The starting design is a nanobody modelled against an ACB domain-containing protein from Basidiomycota. It sits across the target's last helix and the nearby start of its chain. Nothing here has been measured: the structures and all effects on binding are computed.

Target sequence: MRYTSAQFDKAVATVGQLPKDGPVKPSQPDQLVFYGLYKQATVGDVNTSRPGMMDFVGKAKWDAWKNNEGLSSDDAKSKYVEAFLDILAKNDNEEGAKYKAEIEFA

Starting nanobody: QLQLVESGGGLVQAGGSLRLSCTASGSSDKMGWFRQGPGKEREFVASIVVSSGSTYYVDSVKGRFTISRDNAKNTLYLQMNSLKSEDTAVYYCAANRIISGTPIGHWGKGTRVTVSS

Computed backbone of the complex, before any changes:
Amino acid sequence: MRYTSAQFDKAVATVGQLPKDGPVKPSQPDQLVFYGLYKQATVGDVNTSRPGMMDFVGKAKWDAWKNNEGLSSDDAKSKYVEAFLDILAKNDNEEGAKYKAEIEFA
Amino acid sequence: QLQLVESGGGLVQAGGSLRLSCTASGSSDKMGWFRQGPGKEREFVASIVVSSGSTYYVDSVKGRFTISRDNAKNTLYLQMNSLKSEDTAVYYCAANRIISGTPIGHWGKGTRVTVSS
């Protein structure tokens, strides 16, 4: 499904403001997916060298970004929203349904 | 394009009831109500899937508010019972229509609800 820039912006703000103790808890792989798609959407193709020795977190983030190479900004935005909505559908809770509605109507 | 016109807002005493209406100029896939209290961000209240009639409510209004729709009139309703001061807000009708796989959102201008003690 394709989403608008306004829907992307709402999803990004929502993901960034998720309560730590709330019922919506993206996994560490989910967070890397969000990071990679966000960078592709806002910057474009990866434009840095892969981080070097012993920077395991930096390598994971770079790889997540690189994985989206070639996606347009609009496609990356849509994939970001889809990834978050998929997490919400998986857990079927009240807080998630609120976030879904806010994004769909953005 | 799709136009949404809310009505039914007003001043009501706590514990009272109001019924909001929203007339849509065309068809949509999902409709809902949002509200914005003084100094707050707009928040989701309730939604309905047009085709199935499936409804959803935020916890703070469950049991007090009922969303419904008259399909023949393209009119959305919000029955608000047992109103509290915290329900004071501008209430917005919202709709989306999926066009070529994209949900396109539309908003009304809002109707003001004031709940006094």
């Amino acid at each position: 499904m394709r989403y608008t820039s306004a829907q992307f912006d709402k999803a990004v703000a929502t993901v960034g403001q998720l309560p730590k103790d709330g019922p919506v808890k993206p996994s560490q792989p989910d967070q890397l997916v969000f990071y990679g798609l966000y960078k592709q959407a806002t910057v474009g193709d990866v434009n840095t060298s892969r981080p070097g020795m012993m920077d395991f977190v930096g390598k994971a983030k770079w790889d997540a970004w690189k994985n989206n190479e070639g996606l347009s900004s609009d496609d990356a935005k849509s994939k970001y929203v889809e990834a978050f909505l998929d997490i919400l559908a998986k857990n079927d809770n009240e807080e998630g349904a609120k976030y879904k509605a806010e994004i769909e109507f953005a | 394009q799709l136009q949404l016109v809310e009505s039914g807002g007003g001043l009501v005493q706590a514990g009272g009831s109001l019924r909001l209406s929203c007339t849509a100029s065309g068809s949509s896939d999902k409709m809902g109500w949002f509200r914005q209290g003084p100094g707050k961000e707009r928040e989701f209240v309730a939604s309905i899937v047009v085709s199935s009639g499936s409804t959803y409510y935020v916890d703070s209004v469950k049991g007090r508010f009922t969303i419904s729709r008259d399909n023949a009139k393209n009119t959305l309703y919000l029955q608000m019972n047992s109103l509290k001061s915290e329900d004071t807000a501008v209430y917005y009708c919202a709709a989306n229509r999926i066009i070529s796989g994209t949900p396109i959102g539309h908003w009304g201008k809002g109707t003001r609800v004031t709940v006094s003690s």

Numbering runs sequentially along each chain, with no antibody scheme. The binder's K30, F34, A94 and W107 gather around target F105, and K30 also forms a salt bridge with target E104. Along the helix, binder F44 rests against target K98 and A101, while binder Y56, D59 and K62 meet target E94. Binder G101 and P103 lie against the target's first few residues.

Trial 1 changes the binder's N to L at position 96 and P to S at position 103. N96 grazes target E104 and F105, while P103 rests on target M1 and Y3 and hydrogen-bonds through its backbone to target Q7. The pair is predicted to be helpful and becomes the incumbent, the best design so far and the base for further changes. L96 settles against target E104 and F105, and S103 adds hydrogen bonds to target Q7 and the backbone of target R2. Either change could matter: leucine suits an aromatic neighbour, and serine has the backbone NH that proline lacks.

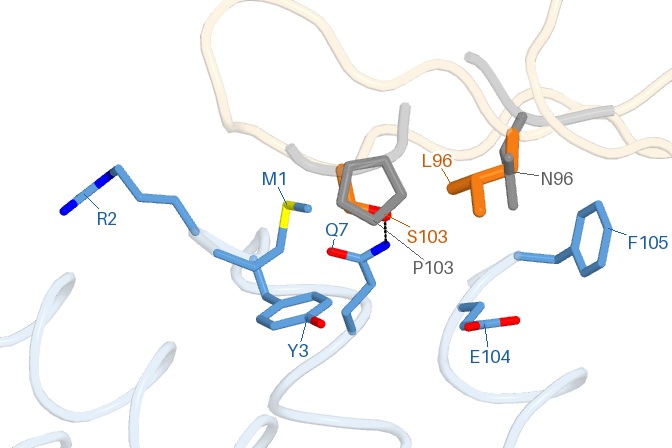
N to L at position 96 and P to S at position 103, with old side chains gray, new ones orange, and target residues including R2, Q7 and F105 blue. Throughout, dashed lines are the polar contacts of just the one model drawn; the text counts only contacts that most of the models share.

Trial 2 tries Y to H at position 56 and T to E at position 102. Y56 lies on target E94 and A97, hydrogen-bonding to the former's backbone, and T102 leans on target R2. The result is predicted to be harmful. E102 still meets the arginine, but H56 has no lasting contact, so the smaller ring may fall short of the helix.

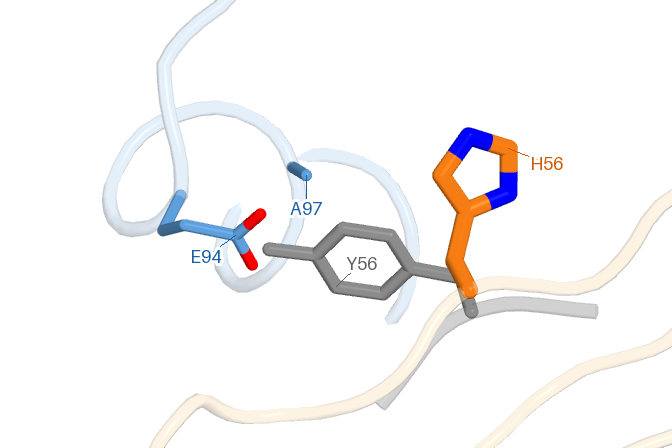
Y to H at position 56, beside target E94 and A97.

Trial 3 makes L to Y at position 96, against target E104 and F105, and T to L at position 102, against target R2. This is predicted to be very harmful. The variant cannot be reliably placed on the target; tyrosine may be too large for the space leucine fills.

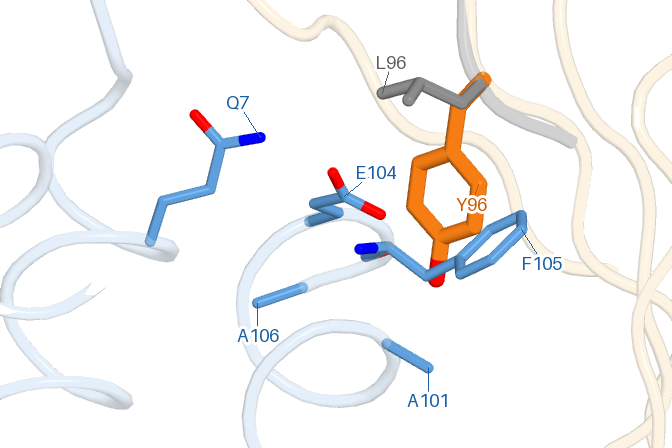
L to Y at position 96, overlaid on the earlier pose near target E104 and F105.

In trial 4, K to F at position 30 replaces the salt-bridge partner of target E104, and Y to K at position 56 replaces the ring on target E94 and A97. Together they are predicted to be strongly harmful. No convincing binding arrangement emerges, plausibly because a charge pair and an aromatic contact go at once.

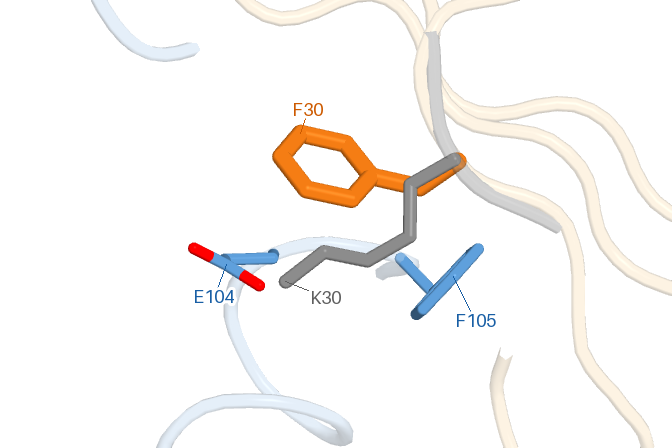
K to F at position 30, overlaid on the earlier pose near target E104 and F105.

Trial 5 changes T to I at position 102, on target R2, and S to N at position 103, which touches target M1, R2, Y3 and Q7. The effect is predicted to be harmful. I102 only brushes target R2, and N103 gains a hydrogen bond to that residue's backbone but loses those to target Q7, apparently a poor trade.

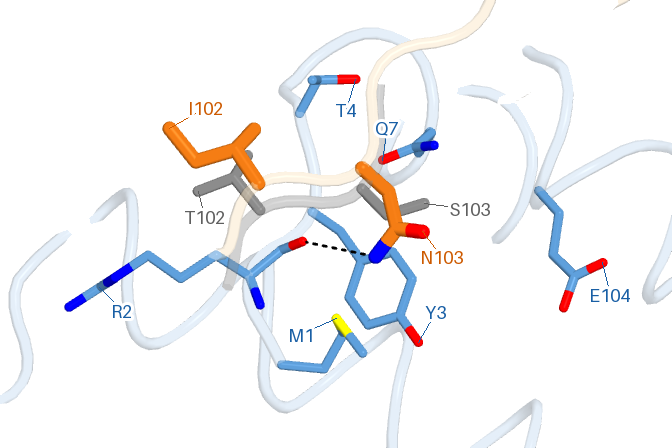
T to I at position 102 and S to N at position 103, with target R2, Y3 and Q7.

Trial 6 combines K to Y at position 30 with G to W at position 32. K30 contacts target E104 and F105, and G32 just reaches the latter. The combination is predicted to be very harmful. With no dependable pose, crowding by the new rings is only a possible explanation.

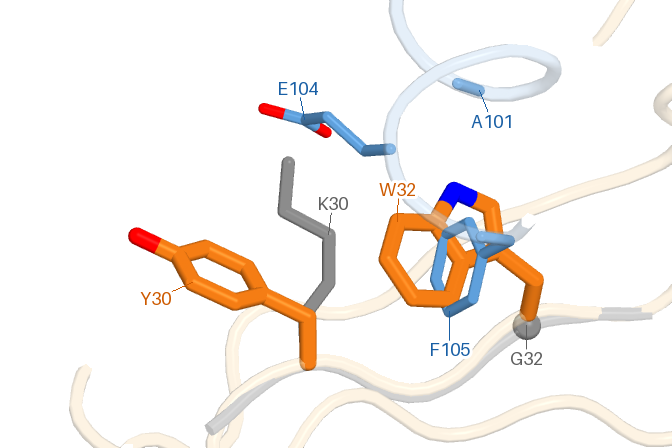
K to Y at position 30 and G to W at position 32, overlaid on the earlier pose near target E104 and F105.

The same positions beside target E104 and F105 return in trial 7, as K to E at position 30 and G to M at position 32. These too are predicted to be strongly harmful, and the placement is uncertain. Glutamate would probably repel target E104, and methionine may not fit where glycine does.

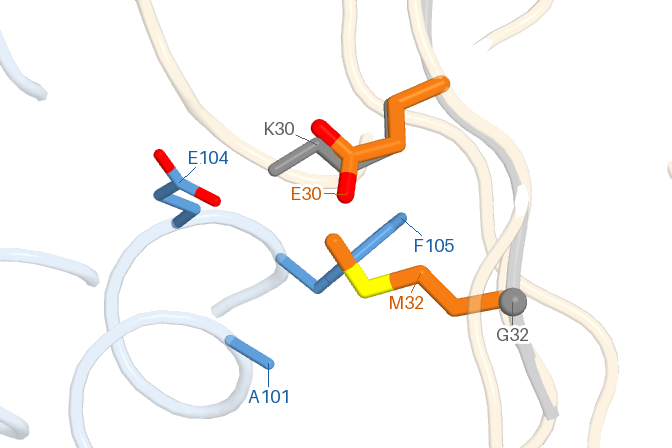
K to E at position 30 and G to M at position 32, overlaid on the earlier pose near target E104 and F105.

Trial 8 makes K to R at position 30, on target E104 and F105, and G to S at position 101, whose backbone bonds to that of target R2. The variant is predicted to be harmful. The salt bridge and backbone bond survive, but R30 leaves target F105 and lies near the like charge of target K100. Binder Y56 and S103 each lose a hydrogen bond, suggesting that the wider interface shifts.

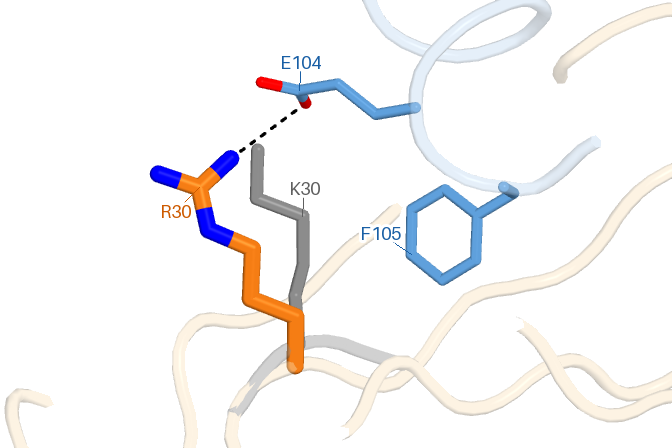
K to R at position 30, beside target E104 and F105.

Trial 9 changes I to T at position 98, which rests on target M1, and S to P at position 103, which hydrogen-bonds to target R2 and Q7. This is predicted to be helpful, and both changes enter the incumbent. T98 has no persistent contact, and P103 gives up the bond to target R2 and the side-chain bond to target Q7. Binder F34 gains contact with target A101, while binder Y56 loses its hydrogen bond. These contacts do not readily explain the gain.

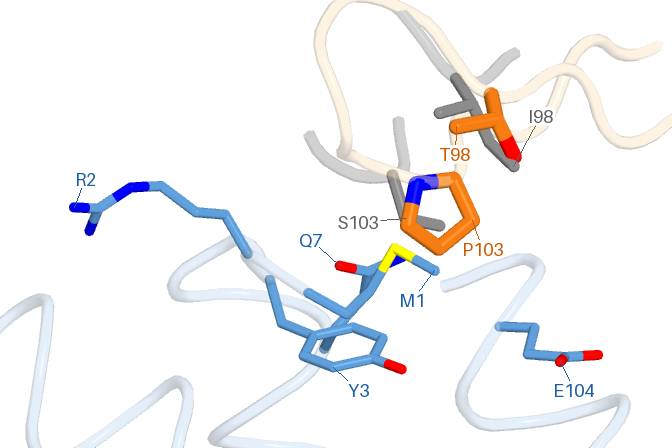
I to T at position 98 and S to P at position 103, with target M1, R2, Y3 and Q7.

Trial 10 pairs G to R at position 32 with I to N at position 104, where the old residues skim target F105 and T4, respectively. The pair is predicted to be very harmful. No trustworthy pose results, perhaps because a long, charged arginine fits badly beside the target's phenyl ring.

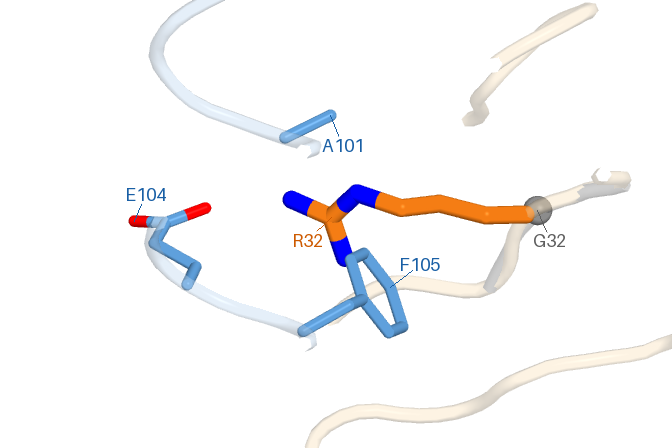
G to R at position 32, overlaid on the earlier pose near target A101, E104 and F105.

Trial 11 changes G to L at position 32 and G to M at position 105. Both glycines lightly touch target F105, and G105 also grazes target E104. Replacing them this way is predicted to be strongly harmful, with no reliable placement. A light contact need not mean there is room to fill.

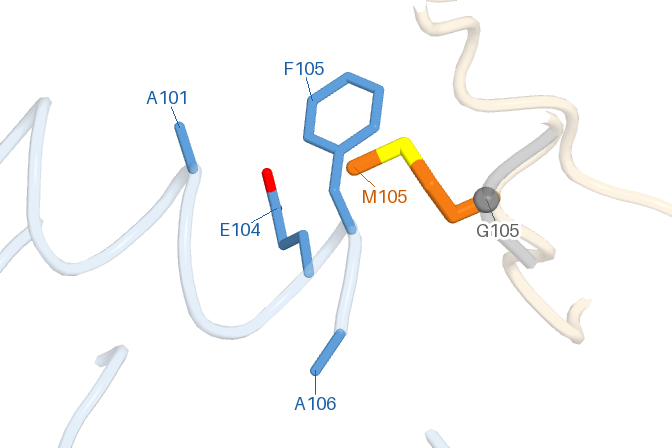
G to M at position 105, overlaid on the earlier pose near target E104, F105 and A106.

In trial 12, K to H at position 30 accompanies G to W at position 105. The lysine engages target E104 and F105, which the glycine only brushes. The outcome is predicted to be very harmful, and the pose is again uncertain. Mostly neutral histidine would probably weaken the charge pairing, and tryptophan may crowd the target's tail.

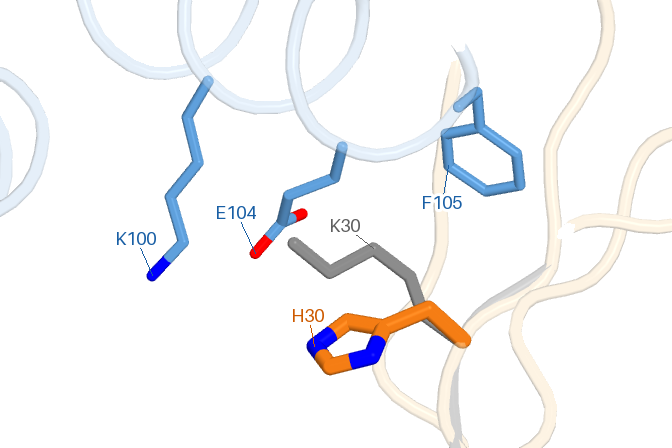
K to H at position 30, overlaid on the earlier pose near target K100, E104 and F105.

Trial 13 tries Y to L at position 56, now resting on target A97, and I to N at position 104, at the edge of target T4. This is predicted to be harmful. Both contacts persist, but binder G101 loses its backbone bond to target R2, so the cost may be indirect.

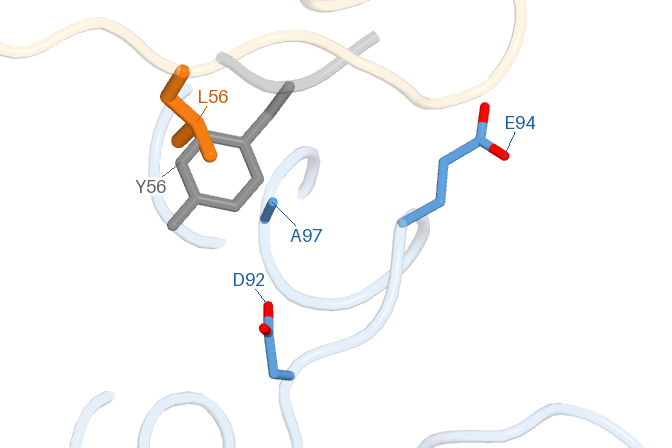
Y to L at position 56, beside target D92, E94 and A97.

Trial 14 makes L to I at position 96, on target E104 and F105, and T to V at position 102, on target R2 and Y3. Though chemically modest, the changes are predicted to be very harmful. I96 keeps its partners and binder S47 reaches target F105, but V102 only skims target R2 and T4. Binder G101 loses its backbone bond and binder F34 leaves target A101. Altered branching or the missing hydroxyl may reshape the binder's loop.

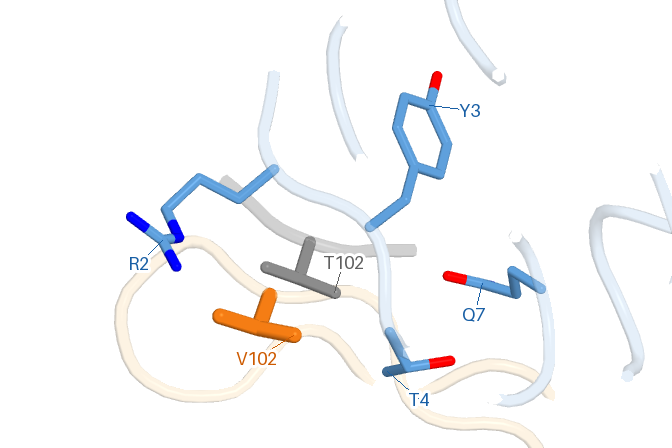
T to V at position 102, beside target R2, Y3 and T4.

Trial 15 combines Y to D at position 56, on target A97, with L to I at position 96, on target E104 and F105. It is predicted to be strongly harmful. The model finds no dependable arrangement; repulsion between the aspartate and target E94 could contribute.

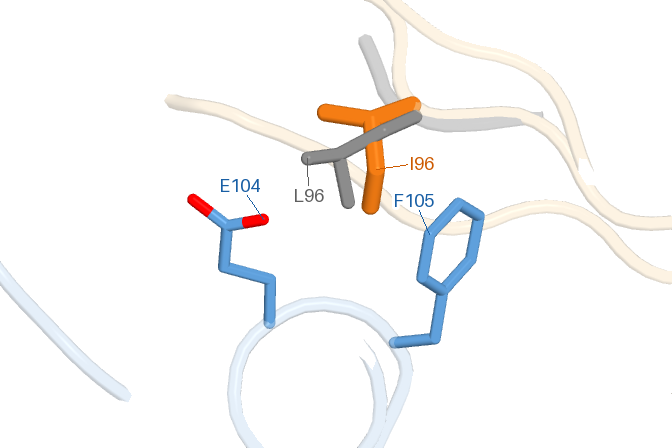
L to I at position 96, overlaid on the earlier pose near target E104 and F105.

Trial 16 changes A to T at position 95 and G to V at position 105, both in glancing contact with target F105. The pair is predicted to be very harmful. V105 now presses on that ring, but binder F34, T102 and P103 lose contacts with target A101, R2 and Q7, respectively. The added bulk may lever the surfaces apart.

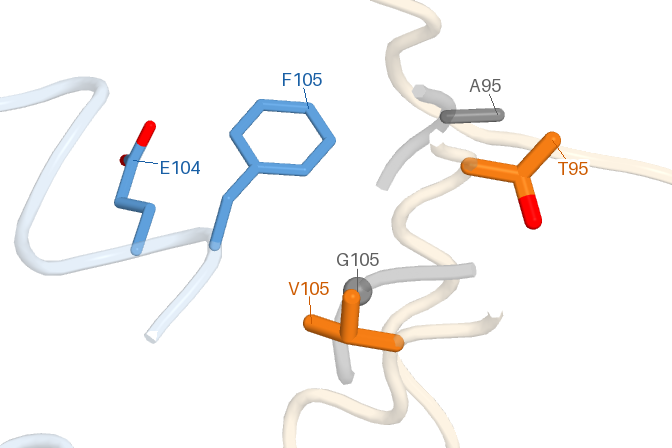
A to T at position 95 and G to V at position 105, with target E104 and F105.

Trial 17 puts L to I at position 96, against target E104 and F105, alongside I to T at position 104, which grazes target T4. This is predicted to be strongly harmful. Both new residues keep the old contacts, and binder F34 parts from target A101, little to explain so large a drop. Isoleucine at 96 is a recurring suspect, though it is never tried alone.

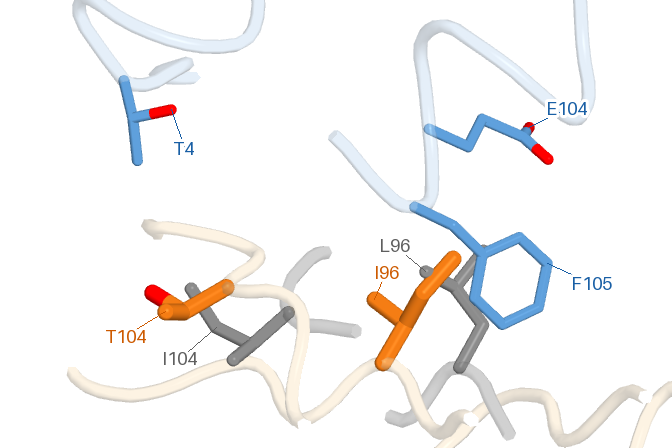
L to I at position 96 and I to T at position 104, with target T4, E104 and F105.

Trial 18 makes P to S at position 103, which touches target M1, Y3 and Q7, and G to S at position 105, which skims target E104 and F105. The changes are predicted to be helpful and join the incumbent. S103 restores the backbone bond to target R2. S105 nestles against target F105 and hydrogen-bonds to the backbones of target F105 and A106. A small hydroxyl-bearing side chain seems to suit this tight, polar spot, though either serine could supply the gain.

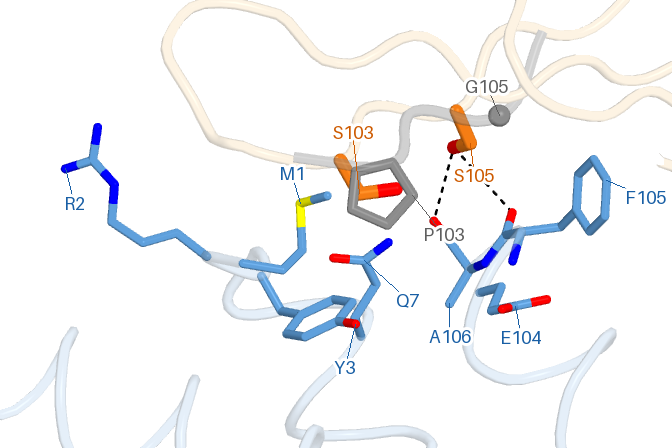
P to S at position 103 and G to S at position 105, with target R2, Q7, F105 and A106.

Trial 19 changes T to I at position 98, which now rests on target M1, and T to V at position 102, on target R2. The result is predicted to be very harmful. I98 keeps its contact, but V102 scarcely reaches the arginine, and binder S103 loses its hold on target M1 and Q7. As in trial 14, threonine's hydroxyl may be helping to position the loop.

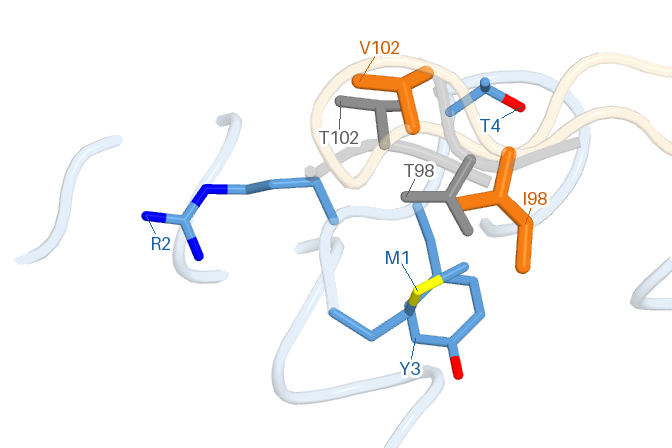
T to I at position 98 and T to V at position 102, with target M1, R2 and Y3.

The best design overall comes from trial 18 and is predicted to be far better than the start. It carries N to L at position 96, I to T at position 98, P to S at position 103 and G to S at position 105.

Final nanobody: QLQLVESGGGLVQAGGSLRLSCTASGSSDKMGWFRQGPGKEREFVASIVVSSGSTYYVDSVKGRFTISRDNAKNTLYLQMNSLKSEDTAVYYCAALRTISGTSISHWGKGTRVTVSS

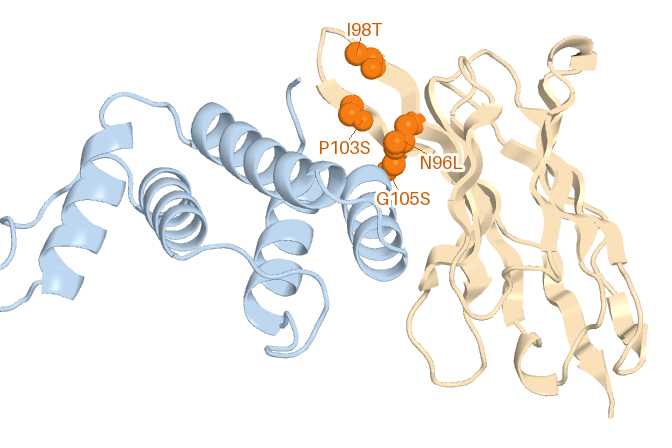
The whole final complex, with the target pale blue, the binder pale orange, and side chains that differ from the start as orange spheres.

The predictions favor a binder that surrounds target F105 without crowding it. Binder F34, A94, L96 and W107 supply the nonpolar surface, a small polar serine at 105 bonds to the target's terminal backbone, and lysine at 30 touches the ring while pairing with target E104. Along the helix, aromatic F44 of the binder covers target K98 and A101, and binder K62 pairs with target E94. At the start of the target chain, the favored binder residues are compact: threonine at 98 and 102, with G101 and S103 bonding backbone to backbone with target R2.

The predictions disfavor bulky side chains at binder positions 32 and 105, isoleucine or tyrosine at 96, and purely hydrocarbon side chains at 102. They also favor keeping binder K30, I104 and Y56, although that tyrosine has no steady contact in the final model. Because every change is tried in a pair, these preferences are inferences from combinations.